# Mutational analysis of an antibody Fv against a TumE family protein

The target was a bacterial toxin-antitoxin system protein of the TumE family.

Target sequence (residues cited without a prefix): MLILKLLSDADFIVSYEVHDYRQWDRGFYYNIRIVFIDSSMLIAREYIDEPQRDYSFHWQNSDNKLLKRWDNAPHYRELMTFPYHMHMESWVIESMVVSLEDVLTQIEGILKDKKS

Starting Fv (heavy chain H: and light chain L:, each numbered sequentially): VH: DVQLQESGPSLVKPSQTLSLTCSVTGDSVEYNDWSWIRKFPGNRLEYMGYVLSIGFTNYNPSLKSRISITRDTSKNQYYLDLNSVTTEDTATYYCANFSLGYWGQGTLVTVSA VL: DIVLTQSPATLSVTPGNSVSLSCRASQSVSSYLHWYQQKSHESPRLLIKYASTLESGIPSRFSGSGSGTDFTLSINSVETEDFGMYFCQQDYSRNLTFGGGTKLEIK

This is the structural model for those sequences.
């Protein structure tokens, strides 16, 4: 799985745990926990059953407080039924282009801008 | 340790809705993925469907018009609703995780007039 | 649907002897074939995943082999605790299916 190689090669990742993974003839699903050098965690989930693609990348600090989320999952669409323009634009942008690699690149940038 | 426990009625009348609850301890319903399976008299197992932590569901095509799998993350529970039951729905019902590595104890539901 | 046919339906064995259980798929499932044990009054227990990978905590007397359409679960030197039902299951397609089961019983 190319994702596991990406996680193993990254110097800003301390550990990861594959909670669920399944691959079938038209797609795959994974649910992976990724712990970063600042003790924050990404809960990474992606479902593909072509042509359907859904994802949720939930980044939280060591106290389990949300730092940032990238998703296009139907569950969040229903929760965000209020007509808030920022949520609608953010959701559309995330559904079009966001991959796990994109999210990890953003997190790497944020972590390396912090001075300990 | 992860534990799953089914609860609900043991007897349901034909044409009614069968409703079961799976209570999960030792893991999060919100961040994990969950399944329902049933075993008929005569030991035939049938996969019923799943709900993923991202909210997506998939159902056995033979049940698709009658089945619903939902969750309540605040109670750390997920649910099975099977509509318009007949005596052919008599089975032991199991909740399990997505990979089918952890199973509940199972609950026998009899559909009888 | 992918149909999984298990044979024999019942297998009688004296403890200490070895046995093999068959699962045949109606079409190729590659290696996406898993084996479960279910004893009386218990829930199914995963034994083998991906045709041949032994699940953690399962005794080494259990082994699996095969790919494509023909799969075998082997038990070397059957113990009294091994009696019960054995099921194969495929997740090659999104519509998961189980085999009809093999009952392993004392001879």
């Amino acid at each position: 799985m190319l994702i596991l190689k990406l996680l193993s090669d990254a110097d800003f990742i301390v550990s990861y745990e594959v909670h669920d993974y399944r691959q079938w003839d038209r797609g795959f699903y994974y649910n992976i926990r990724i712990v970063f050098i600042d003790s924050s965690m990404l809960i990474a989930r992606e479902y593909i059953d072509e042509p359907q693609r859904d994802y949720s990348f939930h980044w939280q600090n060591s106290d389990n407080k949300l730092l940032k989320r990238w998703d296009n999952a139907p569950h969040y669409r229903e929760l965000m039924t209020f007509p808030y323009h920022m949520h609608m634009e953010s959701w559309v942008i995330e559904s079009m282009v966001v991959s796990l690699e994109d999210v990890l690149t953003q997190i790497e940038g944020i972590l390396k801008d912090k001075k300990s | 340790d992860v534990q799953l426990q089914e609860s609900g009625p043991s007897l349901v009348k034909p044409s009614q809705t069968l409703s079961l609850t799976c209570s999960v301890t030792g893991d999060s319903v919100e961040y994990n993925d969950w399944s329902w399976i049933r075993k008929f008299p005569g030991n035939r197992l049938e996969y019923m469907g799943y709900v993923l932590s991202i909210g997506f569901t998939n159902y056995n095509p033979s049940l698709k018009s009658r089945i619903s799998i939902t969750r309540d993350t605040s109670k750390n529970q997920y649910y099975l609703d099977l509509n318009s039951v007949t005596t052919e729905d008599t089975a032991t019902y199991y909740c399990a995780n997505f990979s089918l590595g952890y199973w509940g104890q199972g609950t026998l539901v009899t559909v009888s007039a | 649907d992918i149909v999984l046919t298990q044979s024999p339906a019942t297998l009688s064995v004296t403890p200490g002897n070895s046995v093999s259980l068959s699962c045949r798929a109606s079409q190729s499932v590659s290696s996406y074939l898993h084996w479960y044990q279910q004893k009386s009054h218990e829930s199914p227990r995963l034994l083998i995943k991906y045709a041949s990978t032994l699940e953690s905590g399962i005794p080494s007397r259990f082994s699996g082999s095969g790919s494509g359409t023909d799969f075998t679960l082997s038990i070397n030197s059957v113990e009294t605790e091994d009696f019960g039902m054995y099921f194969c299951q495929q997740d090659y397609s999104r519509n998961l299916t189980f085999g009809g089961g093999t009952k392993l019983e004392i001879k």

All structures and binding effects described here were computed, and would need to be confirmed by experiment.

## CDR-H2, CDR-H3 and CDR-L3

The first candidate carried H:Ile54→Phe, enlarging a CDR-H2 side chain that lay against Arg45 and Tyr47 of the target. Following this mutation, predicted binding was reduced, and the starting Fv remained the current lead. The variant could not be placed reliably on the target, but the rigid ring may have been too bulky for the site.

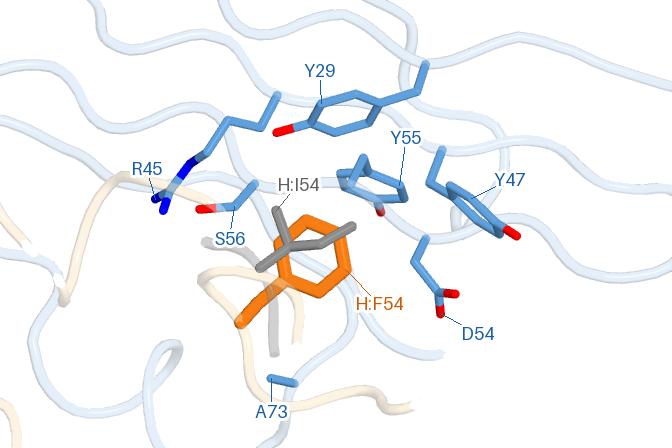
H:Ile54→Phe near Arg45, Tyr47 and Asp54, with the old side chain in gray, the new one in orange and target residues in blue. These views use one predicted model apiece and draw its polar contacts as dashes; the discussion ignores those that don't recur across predictions.

H:Phe98→Asp replaced a CDR-H3 ring that rested on Asp20, Arg22 and Tyr29. The computed effect on affinity was strongly detrimental, and the mutation was dropped. No dependable binding geometry emerged. Aspartate probably gave up the aromatic packing while bringing a negative charge close to Asp20.

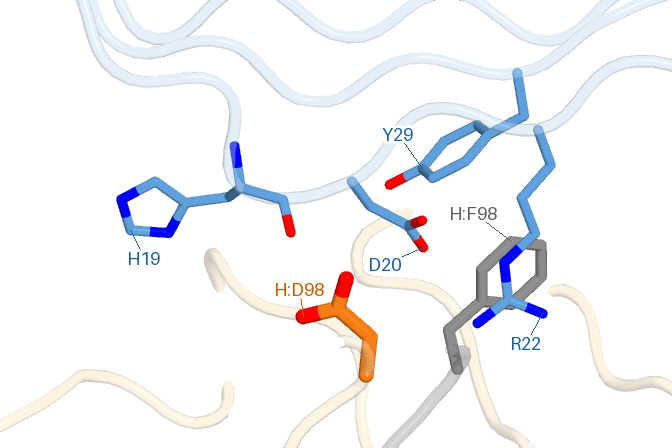
H:Phe98→Asp with target residues Asp20, Arg22 and Tyr29.

In CDR-L3, L:Leu96→Ile shifted the branch point of a side chain that touched Arg22. In this variant, modelled recognition of the target was poorer, and leucine was kept. The arrangement of the complex was uncertain, but because the residues are isomers, shape presumably mattered more than hydrophobicity.

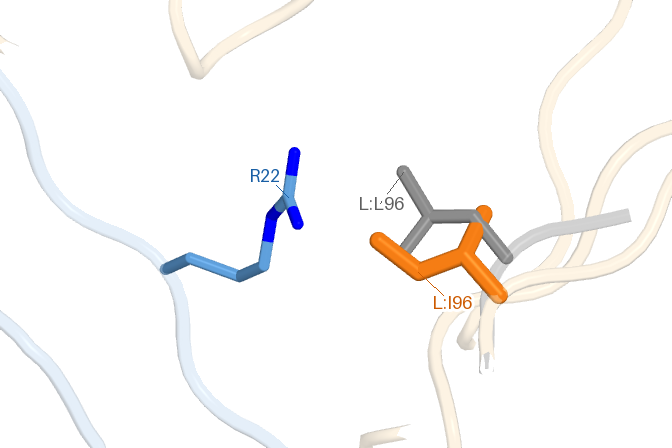
L:Leu96→Ile beside target Arg22.

L:Arg94→Ser shortened a CDR-L3 residue that formed a salt bridge with Asp49, hydrogen-bonded to Tyr47 and leaned on Trp24, while lying near the like-charged Arg26. The prediction was that, should this mutation be made, recognition would continue essentially unaltered, and it was not adopted. Serine retained only the Trp24 contact. Relief of repulsion from Arg26 may have offset the lost polar interactions.

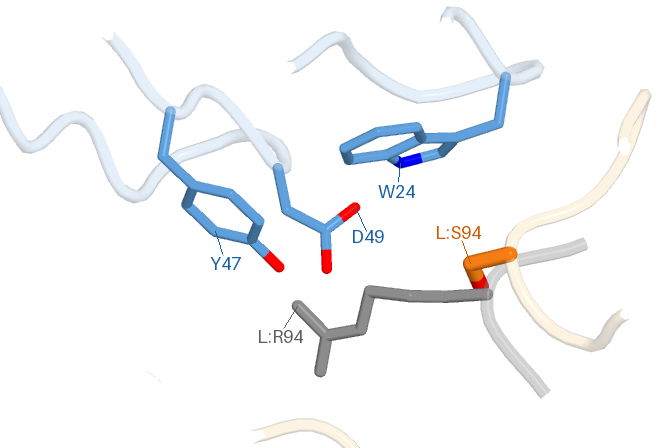
L:Arg94→Ser with target residues Trp24, Tyr47 and Asp49.

H:Tyr50→Ser exchanged a CDR-H2 tyrosine that hydrogen-bonded to Tyr47. Carrying this mutation, the modelled complex appeared far less stable than that of the current lead, so tyrosine stayed. The variant had no well-defined placement. Serine was probably too short to reach Tyr47, and the missing ring may also have left neighbouring loops unsupported.

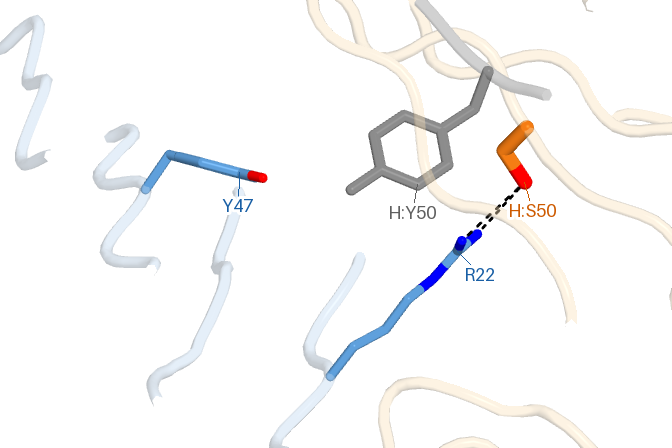
H:Tyr50→Ser with target residues Arg22 and Tyr47.

L:Ser93→Val altered a CDR-L3 residue that only grazed Trp24 and Asp25. Following the mutation, predicted binding was effectively unaltered, and serine was retained. Valine brushed Trp24, while the adjacent L:Arg94 lost its contact with that ring. The side chain seemed too peripheral to contribute much.

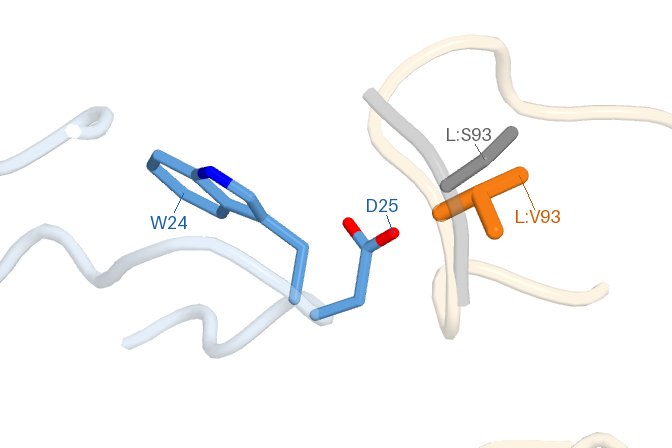
L:Ser93→Val beside target Trp24 and Asp25.

## CDR-H1 and the surface around His19 and Arg33

H:Asn32→Thr put a β-branched residue in place of a CDR-H1 asparagine that hydrogen-bonded to His19. The expected effect on affinity was beneficial, and this candidate became the current lead. Threonine traded the hydrogen bond for packing against His19. Elsewhere, H:Asp27 gained a salt bridge with Arg33, H:Ser99 gained a hydrogen bond to Asp20, and a backbone hydrogen bond to Arg22 passed from H:Phe98 to L:Arg94. The benefit may therefore have come partly from a resettling of the wider interface.

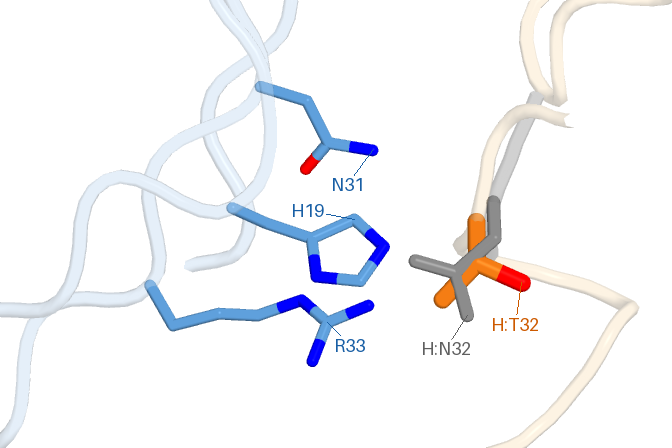
H:Asn32→Thr with target residues His19, Asn31 and Arg33.

On this background, H:Asp27→Arg reversed the charge of the CDR-H1 residue now paired with Arg33. In this variant, predicted recognition was far poorer, and aspartate was kept. No trustworthy structure was obtained, but turning an attraction to Arg33 into a repulsion was the likely cause.

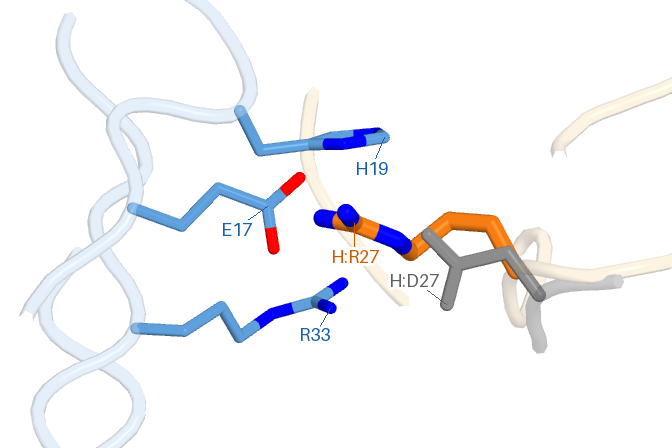
H:Asp27→Arg, overlaid on the earlier design's pose, with target residues Glu17, His19 and Arg33.

H:Tyr31→Gln removed the ring from a CDR-H1 residue that contacted Ile43 and made backbone hydrogen bonds to Asn31 and Arg33. Were this mutation made, recognition was expected to deteriorate sharply, and it was set aside. Glutamine kept the bond to Asn31 but left Ile43 and merely lay against Arg33. H:Ser53 gained a hydrogen bond to Asn31, whereas the links from H:Asp27 to Arg33 and from H:Ser99 to Asp20 disappeared. The ring had probably helped hold the loop in position.

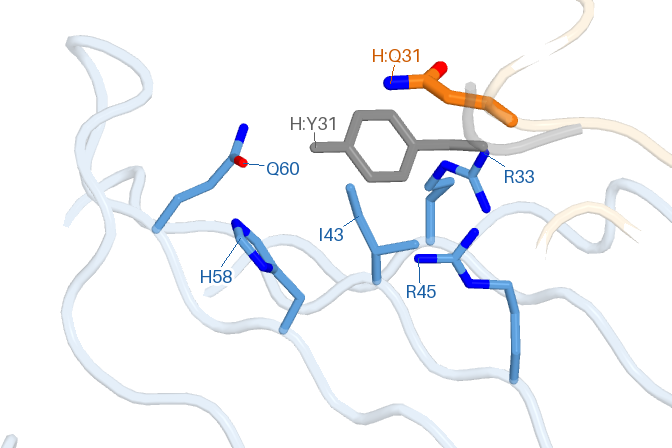
H:Tyr31→Gln with target residues Arg33, Ile43 and His58.

At the same position, H:Tyr31→Phe deleted only the hydroxyl from the ring against Ile43. With this mutation, the modelled complex appeared more stable, and the candidate took over as the current lead. Phenylalanine preserved the backbone bonds and the Ile43 contact and also reached His58, while H:Phe56 gained contact with Gln52. Together with the glutamine result, this suggested a site suited to a nonpolar aromatic ring.

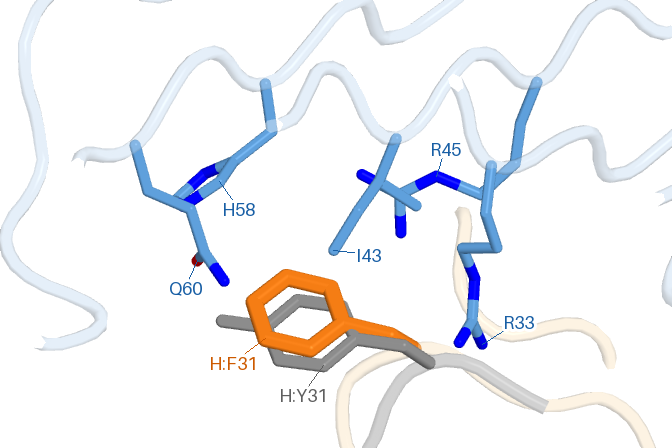
H:Tyr31→Phe with target residues Arg33, Ile43 and His58.

## CDR-H2 and the surface around Tyr47

H:Phe56→Ile replaced a CDR-H2 ring that spanned Tyr47, Gln52, Asp54 and Pro74. Following this mutation, predicted binding was enhanced, and it joined H:Thr32 and H:Phe31 in the current lead. Isoleucine touched only Tyr47 and Asp54, so the contacts alone did not explain the gain. The smaller side chain may have fitted with less strain.

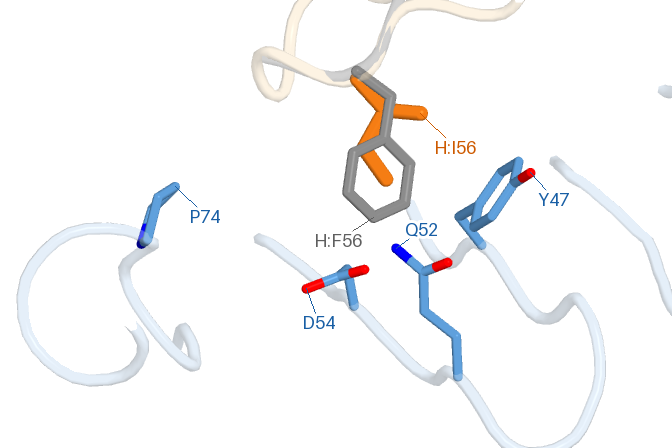
H:Phe56→Ile with target residues Tyr47, Gln52, Asp54 and Pro74.

H:Leu52→His introduced a polar ring where leucine sat against Tyr29 and Tyr47. The computed effect on affinity was severely detrimental, and leucine was retained. The binding mode could not be established. Histidine plausibly matched these tyrosines less well in both shape and polarity.

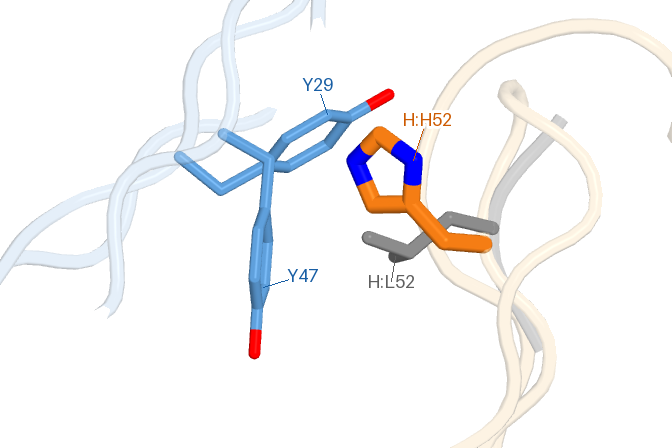
H:Leu52→His, overlaid on the earlier design's pose, with target Tyr29 and Tyr47.

## Heavy-chain positions outside the contact surface

H:Gly101→Asp added a charge at a CDR-H3 position that had no persistent contact with the target. In this variant, modelled recognition was intact but no better, and glycine was kept. Aspartate likewise made no lasting contact. H:Asp33 came to rest against Asp20, while H:Asp27 and H:Thr32 lost their interactions with His19 and L:Asp91 lost its salt bridge with Arg22. These shifts apparently had little net cost.

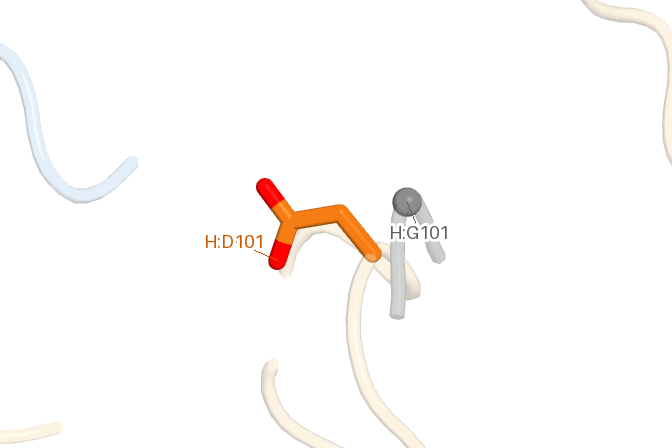
H:Gly101→Asp, with no target residue near enough to be drawn.

H:Ser35→Thr added a methyl group to a CDR-H1 residue that also did not consistently reach the target. With this mutation made, recognition was expected to continue much as before, and the current lead was unchanged. Threonine formed no stable contact either, which probably explained the neutral result, although L:Arg94 now lay near the like-charged Arg26.

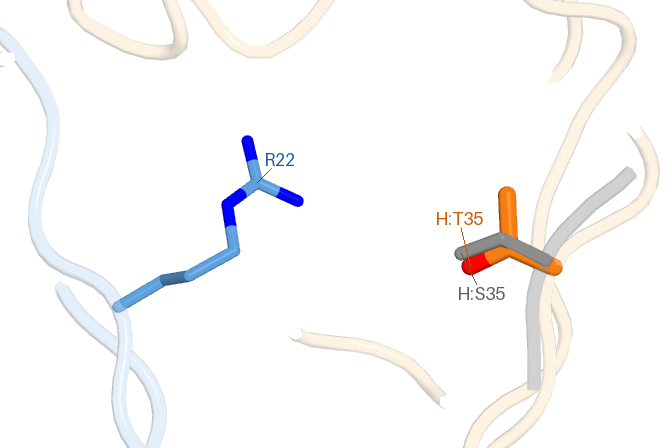
H:Ser35→Thr with target Arg22.

## Loops facing Asp25 and Tyr29

L:Tyr92→Phe removed the hydroxyl from a CDR-L3 residue that lay against Asp25 and shared a backbone-to-backbone hydrogen bond with it. Carrying this mutation, the modelled complex appeared about as stable as that of the current lead, which was retained. Both interactions persisted, although H:Thr32 lost contact with His19. The hydroxyl seemed dispensable, consistent with a hydrogen bond made by the main chain.

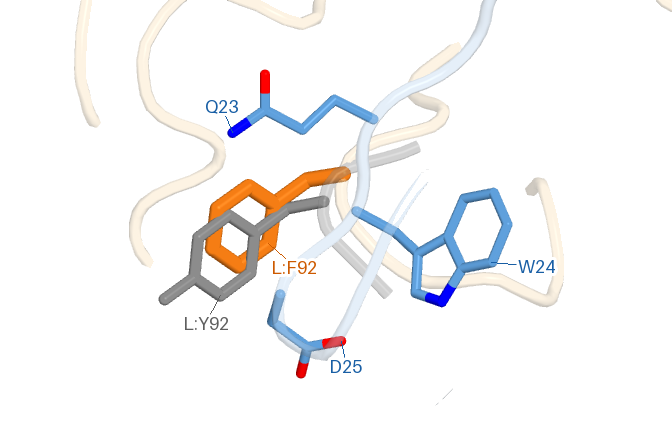
L:Tyr92→Phe with target residues Gln23, Trp24 and Asp25.

H:Phe98→Trp enlarged the CDR-H3 ring that met Asp20, Arg22 and Tyr29. Following this mutation, predicted binding was essentially unaltered, and phenylalanine stayed. Tryptophan maintained those contacts and extended to Trp24. Given the earlier aspartate result, an aromatic face seemed to matter here, with no reward for extra area.

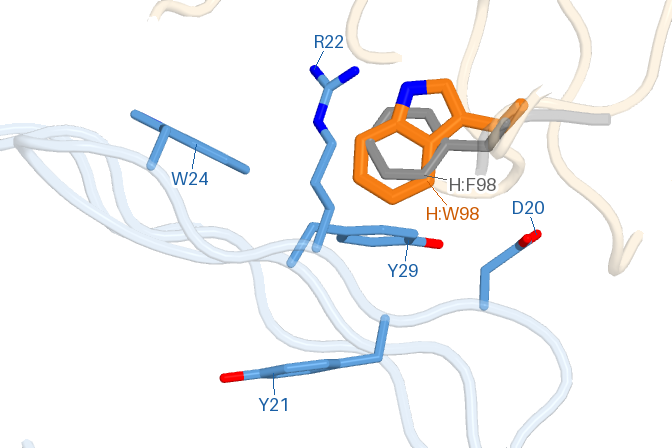
H:Phe98→Trp with target residues Asp20, Arg22, Trp24 and Tyr29.

H:Leu52→Tyr placed a large aromatic side chain at the CDR-H2 position adjoining Tyr29 and Tyr47. The expected effect on affinity was strongly detrimental, and the mutation was rejected. The Fv could not be positioned with confidence. Since histidine had fared similarly, the site probably preferred a compact aliphatic group to a flat ring bearing polar atoms.

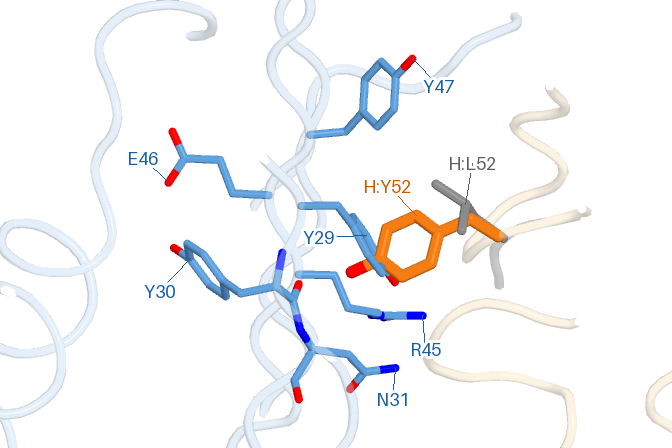
H:Leu52→Tyr, overlaid on the earlier design's pose, with target residues Tyr29, Arg45 and Tyr47.

## The interface as a whole

The best design overall combined H:Asn32→Thr, H:Tyr31→Phe and H:Phe56→Ile. It was predicted to bind far better than the starting Fv, and its interface was modelled with confidence.

Final Fv: VH: DVQLQESGPSLVKPSQTLSLTCSVTGDSVEFTDWSWIRKFPGNRLEYMGYVLSIGITNYNPSLKSRISITRDTSKNQYYLDLNSVTTEDTATYYCANFSLGYWGQGTLVTVSA VL: DIVLTQSPATLSVTPGNSVSLSCRASQSVSSYLHWYQQKSHESPRLLIKYASTLESGIPSRFSGSGSGTDFTLSINSVETEDFGMYFCQQDYSRNLTFGGGTKLEIK

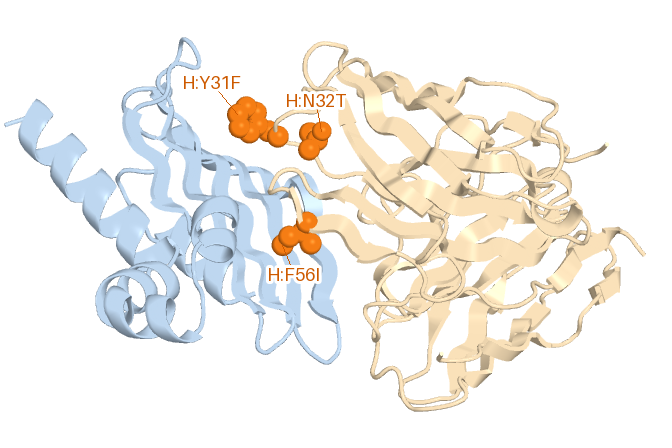
The final complex, with the target in pale blue, the Fv in pale orange and side chains that differ from the start as orange spheres.

The predictions favored a binder that met the target's strands with closely fitted, largely nonpolar heavy-chain side chains. In CDR-H1, this meant phenylalanine at H:31 against Ile43 and His58, threonine at H:32 against His19, and an acidic residue at H:27 opposite Arg33. In CDR-H2, the aliphatic H:Leu52, H:Ile54 and H:Ile56 covered the patch formed by Tyr29, Arg45, Tyr47 and Asp54, and each was preferred to every ring tested in its place. Near Arg22, the predictions favored phenylalanine or tryptophan at H:98 and leucine at L:96. Tyrosine was also much preferred to serine at H:50, although its hydrogen bond to Tyr47 was absent from the final model.

The substitutions tried at L:92, L:93, L:94, H:35 and H:101 made little predicted difference, and additional contacts did not reliably mean stronger computed binding. The predictions argued against a positive charge facing Arg33, an acid at H:98 beside Asp20, smaller polar residues in place of the rings at H:31 and H:50, isoleucine at L:96, and rings at the aliphatic positions of CDR-H2.